User: How can a nanobody grip a site that mixes oily side chains, hydroxyls and charges, where any polar group it buries must give up water? The target is a DUF4183 domain-containing protein from Paenibacillus, possibly just one domain of it.

Target sequence: MQGAPGPQGPRGEPGEVILPGVVVTPDVMRYFYTTDALVALDPPLIIPANQFTDDNGNAVSEIMEISQSGYANLYINGMMQEGRIFSVTPEALTLYSPGDVLLEGTPVILQVFQFNAQVVV

Starting nanobody: QVQLVESGGGLVQSGDSLRLSCTASGRISDLFSMGWYRQAPGKRRELVADIYSGDYTRYADSVKGRFTISRDNTKDTVYLQMNSLKPEDTAVYYCNALGPNGGGEYWGKGTQVTVSS

Structure prediction before any mutation:
Amino acid sequence: MQGAPGPQGPRGEPGEVILPGVVVTPDVMRYFYTTDALVALDPPLIIPANQFTDDNGNAVSEIMEISQSGYANLYINGMMQEGRIFSVTPEALTLYSPGDVLLEGTPVILQVFQFNAQVVV
Amino acid sequence: QVQLVESGGGLVQSGDSLRLSCTASGRISDLFSMGWYRQAPGKRRELVADIYSGDYTRYADSVKGRFTISRDNTKDTVYLQMNSLKPEDTAVYYCNALGPNGGGEYWGKGTQVTVSS
Repeated sequence: MQGAPGPQGPRGEPGEVILPGVVVTPDVMRYFYTTDALVALDPPLIIPANQFTDDNGNAVSEIMEISQSGYANLYINGMMQEGRIFSVTPEALTLYSPGDVLLEGTPVILQVFQFNAQVVV
Repeated sequence: QVQLVESGGGLVQSGDSLRLSCTASGRISDLFSMGWYRQAPGKRRELVADIYSGDYTRYADSVKGRFTISRDNTKDTVYLQMNSLKPEDTAVYYCNALGPNGGGEYWGKGTQVTVSS
């Protein structure tokens, strides 16, 4: 597109924009917990990070922190849950869903995503 | 991305009341919870009260029956009505909020409450 020199204002002819190369690398962690009793989700259920194991079966001390470029998926008994019923911090997963209960032996799987962008020269 | 601004702190006498407010701003669709923590000099920060989306509320034992938390969802504002204040309630009061999913944890800068005898 060739903009003519002339009219005043914010318009201009296109210049060439040079975009750097960008690599986006995901960090993904999965955390596994199984309930040990029937539990209601009202009052809120707080599951501390140290109740989870990771993908390798190792104990967890913190859940990976999520920045603005990340998110989490929560699976209860294999079913993905709406984001509005849970909150994640490095210290805990908190569930709040009035009228819902989890039976003993219910698998709870938290998957946390963080995307990192790196400019390559 | 969420800012919390507290107001309503001040100096009062024992037995007085104060109402704290905290307004959340920024890109907020629905917060998972909002609440109040306090920290007195030389002590760790402790929960005072919080409210989850919906109507579940939680209170520290030391404030039950004297403090009431409420939320105005139309203004993204949480209130702490503090009645029958005691010198032991003297602290900086911090607003706290949790975003749903990976939406994060947010803290206000705090508002001073001082209760003199």

Reply: It has to fit the nonpolar surface while finding partners for those polar groups. Every effect on binding described here comes from computation on modelled structures, with no experiment behind it. Numbering is sequential along each chain rather than by an antibody scheme.

At the start, binder F32 in CDR1 rests against target I85, F86, S87, T94 and Y96. In CDR2, Y52 and Y56 meet target P44 and Y96, while CDR3 hydrogen-bonds to the target stretch from G83 to V88. This design is the baseline until a trial improves on it.

User: What does G54K/L98R do?

Reply: It is predicted to weaken binding, so the baseline stays. In CDR2, G54 only grazes target Y96, whereas lysine lies against Y96 and P98. In CDR3, L98 leans on target S87, while arginine meets T89 and hydrogen-bonds to T94. These added contacts don't explain the loss, and neither edit can be blamed separately.

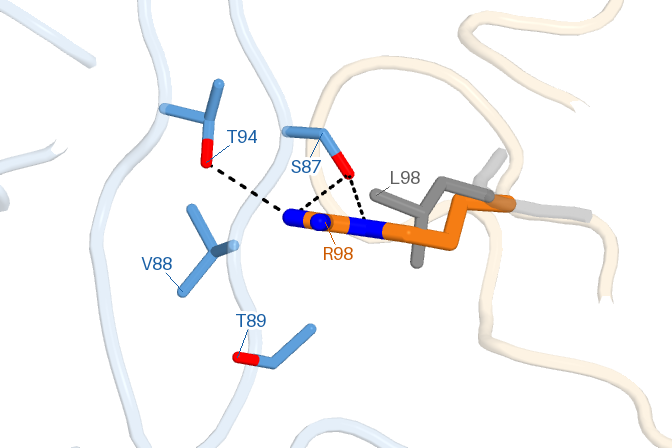
L98R near target S87, T89 and T94, with the old side chain gray, the new one orange and target residues blue. Only one of the repeated predictions is pictured each time, with dashes for its possible hydrogen bonds; some don't hold up in repeat predictions, and the text doesn't count them.

User: What about F32L/Y56K?

Reply: The modelled interaction gets much weaker. The edits remove two binder rings, one lying on the target patch around F86 and one on target P43, P44 and Y96. Losing that packing without compensation is a plausible cause, but the variant cannot be placed reliably, so its contacts are unknown.

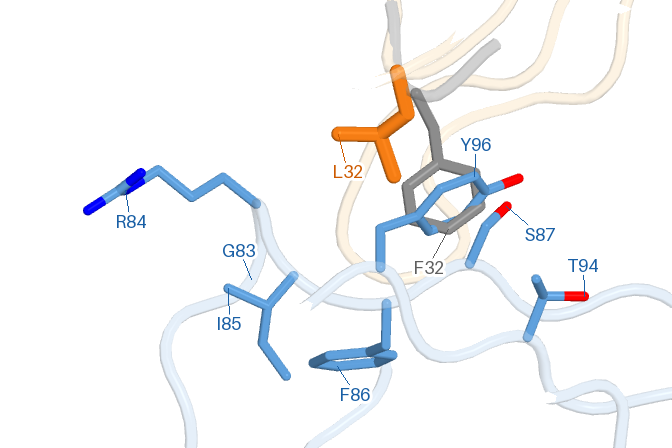
F32L beside target I85, F86, S87, T94 and Y96.

User: And F32P/G102D?

Reply: This pair is predicted to weaken binding greatly, and no dependable binding arrangement emerges. Proline removes the F32 ring and restricts the CDR1 backbone. Aspartate adds charge in CDR3, where G102 just brushes target I66 and A72. Either could be responsible.

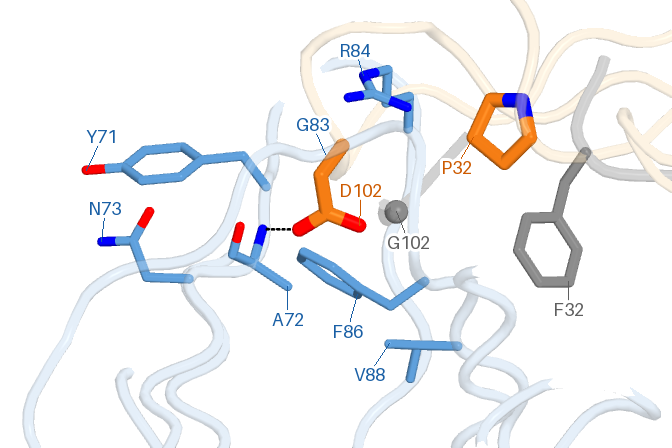
F32P/G102D with target A72, G83, R84, F86 and V88.

User: How does S53G/N101G fare?

Reply: It is predicted to strengthen binding and becomes the baseline. Binder position 53 skims target Y96 before and after. In CDR3, N101G gives up packing and a hydrogen bond to the backbone of target A72, yet keeps its backbone-to-backbone bonds with G83, F86 and V88. Binder E105 also gains contact with target T89. Glycine may let the loop make those bonds with less strain, though the trial doesn't separate the edits.

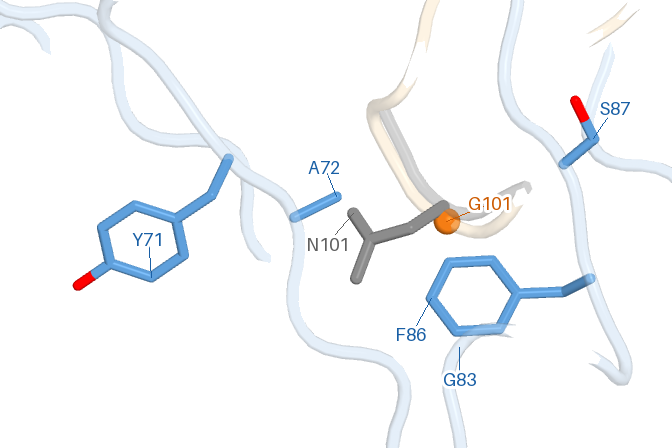
N101G near target A72, G83 and F86.

User: What comes of G102M/E105N?

Reply: The modelled interaction becomes far weaker. Methionine reaches target G70 and Y71, while asparagine stays against T89 and removes a negative charge near target E91. Both sound useful, and contacts also appear with target I46 and R84. However, binder Y52 and Y56 come off target Y96, and binder G101 loses its backbone bond to V88. This suggests that the binder shifts at the expense of its existing fit.

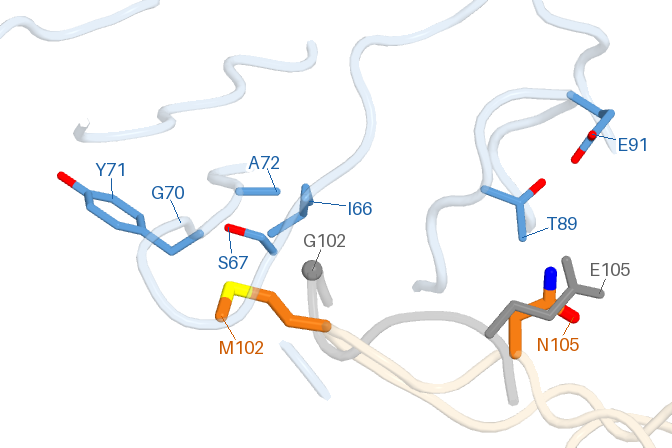
G102M/E105N with target G70, Y71, T89 and E91.

User: What happens with G99L?

Reply: Predicted binding is essentially unchanged, and the edit isn't kept. This CDR3 position hydrogen-bonds to target S87 through its backbone, which leucine can do too. The added side chain finds no new partner.

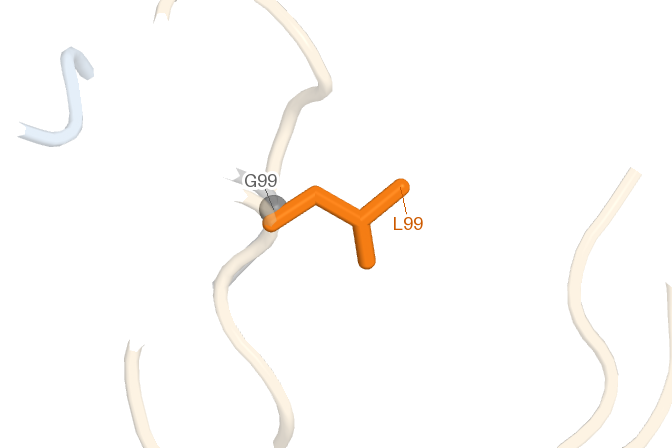
G99L, with no target residue close enough to be drawn.

User: What is the effect of Y56L/G101M?

Reply: It is predicted to weaken binding sharply. Leucine at binder position 56 still meets target P44 and Y96, but lets go of P43 and adds nothing in return. Methionine at 101 settles against target G83 and F86, while the backbone bond to G83 disappears. A bulky side chain there may keep the two backbones from pairing closely, although either edit could account for the loss.

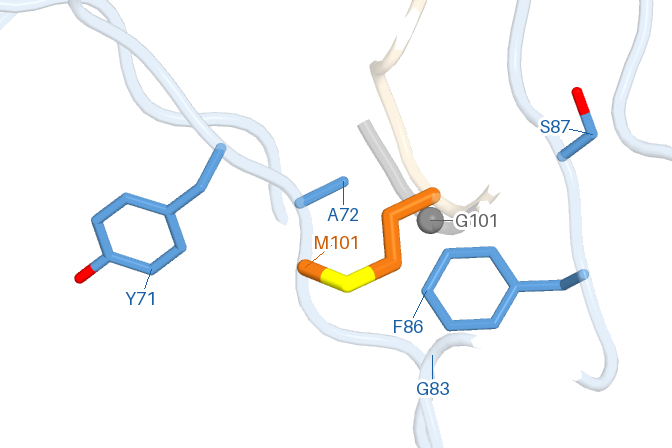
G101M near target A72, G83, F86 and S87.

User: And D55Y?

Reply: It is predicted to weaken binding. In CDR2, D55 hydrogen-bonds to target Y96, which the replacement tyrosine hardly reaches. The likely cost is losing a bond with nothing gained in exchange.

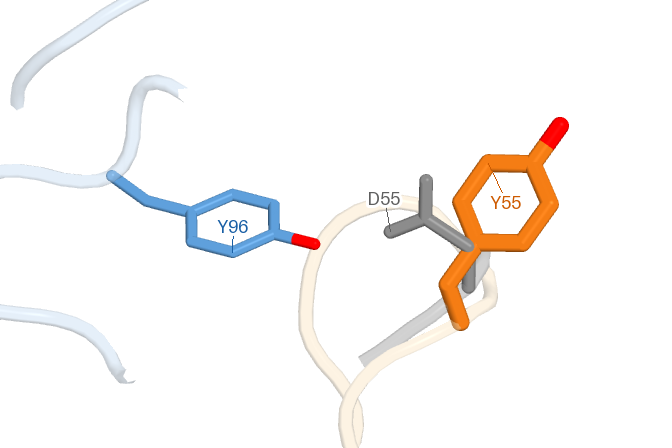
D55Y next to target Y96.

User: How does F32N turn out?

Reply: The modelled interaction gets much weaker. Phenylalanine spans target I85, F86, S87, T94 and Y96. Asparagine instead touches target R84 and hydrogen-bonds to S87 and to the backbone of G83 and F86. Elsewhere, binder Y52 picks up target T94 and binder P100 picks up target G83, but binder G101 loses its backbone bond to target V88.

Since this is a single edit, the loss traces to position 32. The new hydrogen bonds partly replace ones that the amide would make with water, so they probably cannot repay the loss of a broad nonpolar contact.

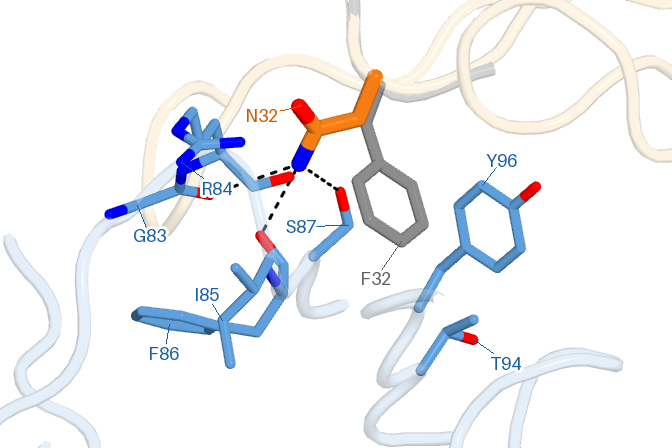
F32N among target G83, R84, F86, S87, T94 and Y96.

User: What about M34I?

Reply: The modelled interaction stays about the same, and so the baseline keeps methionine. Neither side chain at this CDR1 position makes lasting contact with the target. Nearby, binder F32 gains a contact with target L95, with no evident benefit.

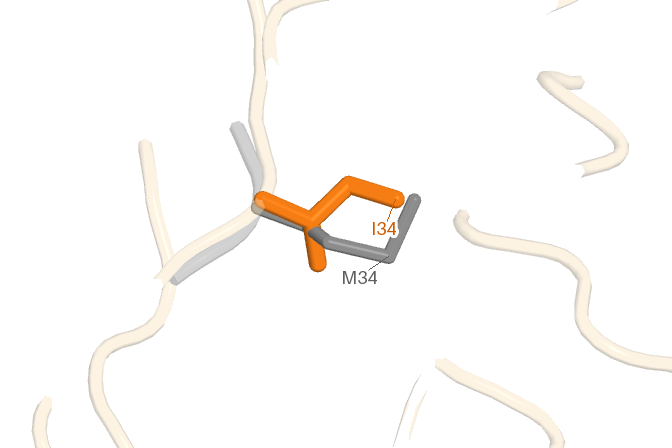
M34I, with no target residue near enough to appear.

User: What does Y56R do?

Reply: It is predicted to weaken binding by a wide margin. Arginine forms a salt bridge with target D42 and stays against Y96, but gives up the tyrosine's contacts with target P43 and P44. Charged groups are costly to pull out of water, and a long flexible side chain is costly to hold still, so the salt bridge may be worth less than the packing it replaces.

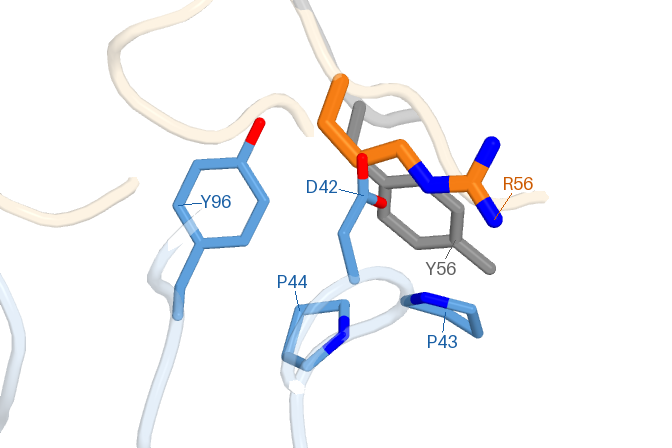
Y56R with target D42, P43, P44 and Y96.

User: And D55G/Y56T?

Reply: The modelled interaction gets stronger, and both edits join S53G/N101G in the baseline. Binder position 55 gives up its hydrogen bond to target Y96, and position 56 leaves target P43 and P44. In exchange, threonine sits against target D42 and Y96 and hydrogen-bonds to both. The backbones of binder T56 and G54 also bond to Y96.

So neither the aspartate nor the ring appears essential if other contacts take over. A flexible glycine beside a short hydroxyl side chain may let CDR2 close around target Y96, but the gain belongs to the pair, since neither edit appears alone.

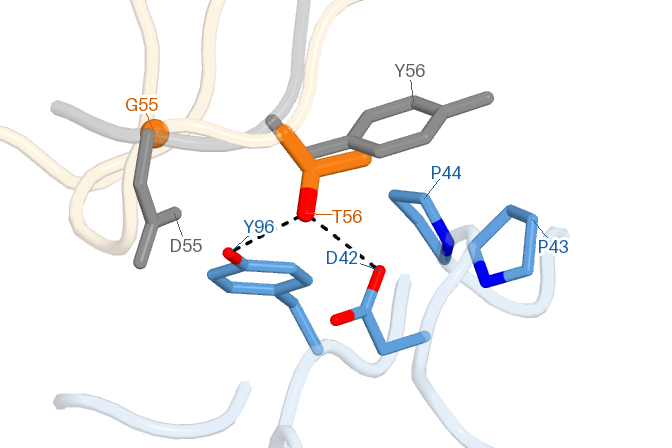
D55G/Y56T beside target D42, P43, P44 and Y96.

User: What comes of F32I/G99T?

Reply: This pair is predicted to weaken binding. Isoleucine touches target R84 in place of the whole patch that phenylalanine covers. Binder Y52 and L98 gain contact with target T94, but binder T56 loses its backbone bond to target Y96. Threonine at 99 keeps the backbone bond to target S87, as leucine does. That makes F32I the likelier cause, perhaps because a branched side chain cannot lie as flat as a ring, though it isn't isolated here.

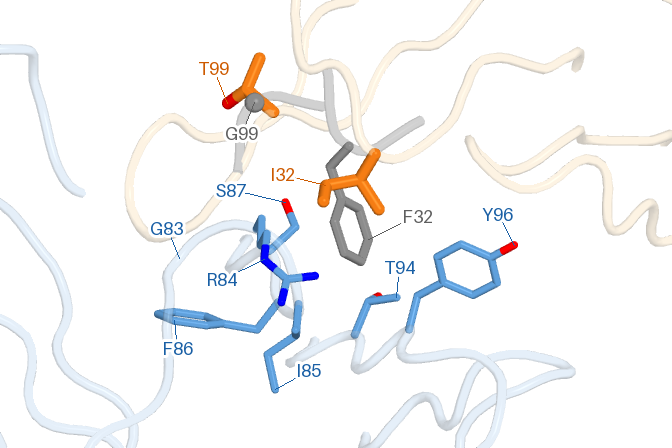
F32I/G99T with target R84, F86, S87, T94 and Y96.

User: How does F32Y/Y52V fare?

Reply: The modelled interaction becomes far weaker, and the binder has no trustworthy placement on the target. Tyrosine keeps the ring at 32 but adds a hydroxyl that needs room and a partner. Valine removes the binder ring that lies on target P44 and Y96. Without reliable new contacts, the two explanations cannot be told apart.

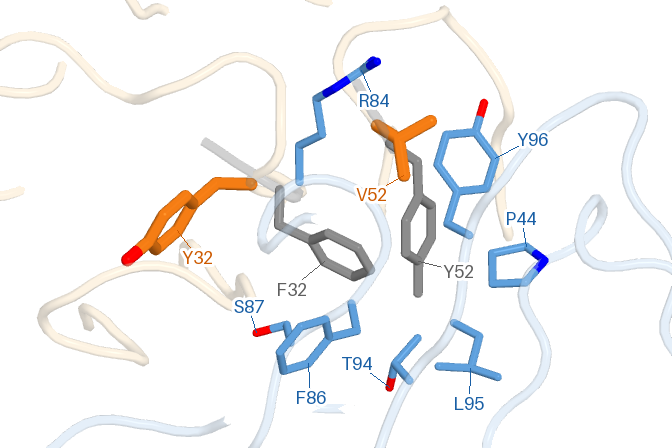
F32Y/Y52V laid onto the baseline's pose, with target P44, F86, T94 and Y96.

User: What happens with G102W?

Reply: It is predicted to weaken binding severely, leaving no clear bound arrangement. In the baseline, binder G102 only skims target I66 and A72, but it directly follows the residue that pairs with the target backbone. Tryptophan may be too large there, or the loop may need a bend that glycine makes easily. Either reading fits the trials containing G102D and G102M.

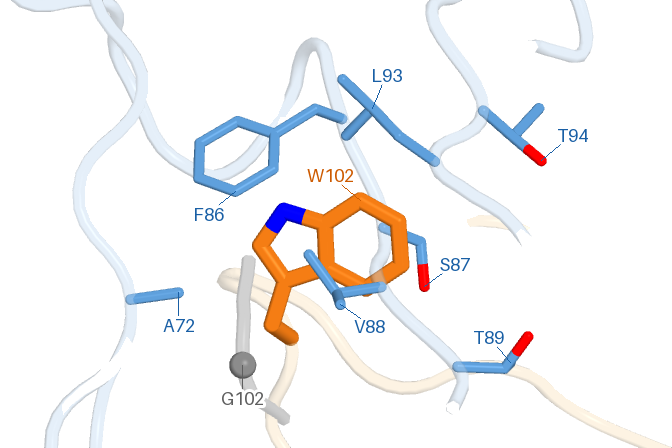
G102W laid onto the baseline's pose, with target A72, F86, S87 and V88.

User: And G53W?

Reply: It is predicted to strengthen binding and enters the baseline. Glycine at this CDR2 position scarcely reaches target Y96. Tryptophan lies against target R84, Y96 and P98, and hydrogen-bonds to the backbone of R84. Its indole offers both a broad face and an NH donor, which probably suits a surface made of a tyrosine ring, a proline and an arginine with a backbone carbonyl within reach.

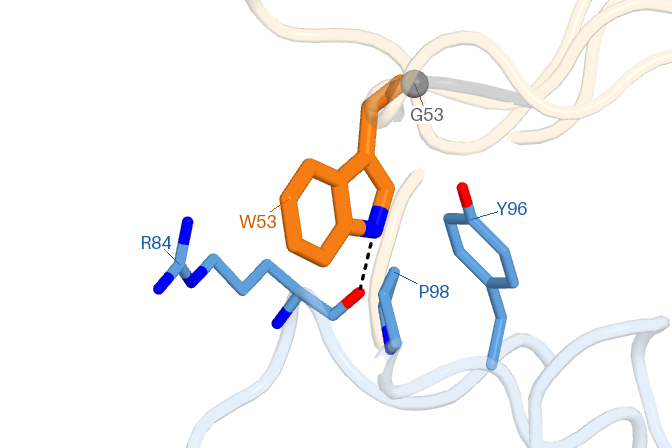
G53W against target R84, Y96 and P98.

User: Which design comes out best overall?

Reply: The one carrying S53W/D55G/Y56T/N101G relative to the start, with position 53 passing through glycine on the way. It is predicted to bind far more strongly than the starting nanobody, and its interface is modelled with confidence.

Final sequence: QVQLVESGGGLVQSGDSLRLSCTASGRISDLFSMGWYRQAPGKRRELVADIYWGGTTRYADSVKGRFTISRDNTKDTVYLQMNSLKPEDTAVYYCNALGPGGGGEYWGKGTQVTVSS

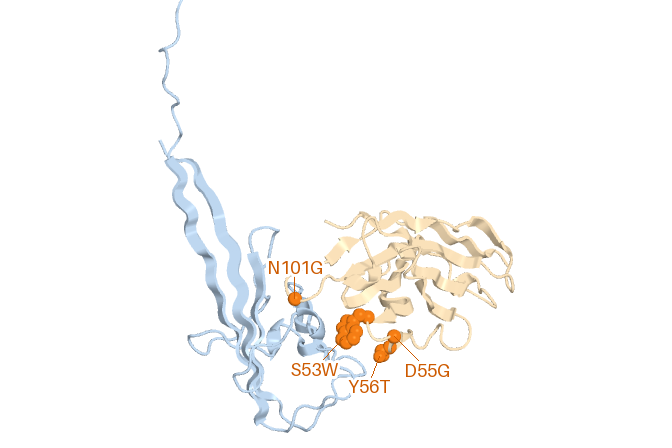
The whole final complex, with the target pale blue, the binder pale orange and the side chains that differ from the start as orange spheres.

User: So what does this target want from a binder?

Reply: The predictions favor phenylalanine at binder position 32, covering target R84 through S87 along with T94 and Y96. Every variant that replaces it is predicted to bind more weakly, although only F32N tests the position alone.

In CDR2, they favor surrounding target Y96. Binder Y52 and W53 supply rings, while the backbone of G54 and the small polar T56, introduced together with G55, supply hydrogen bonds.

In CDR3, they favor backbone contact, with glycine at 101 pairing with target G83, F86 and V88, and another glycine at 102. Binder position 99 bonds to target S87 through its backbone and tolerates leucine, while binder L98 and E105 rest on target S87 and T89.

They disfavor bulk at 102 and probably 101, arginine at 56, and tyrosine at 55. A new salt bridge or hydrogen bond is no guarantee of a predicted gain here, and has to be weighed against the packing and backbone bonds it displaces.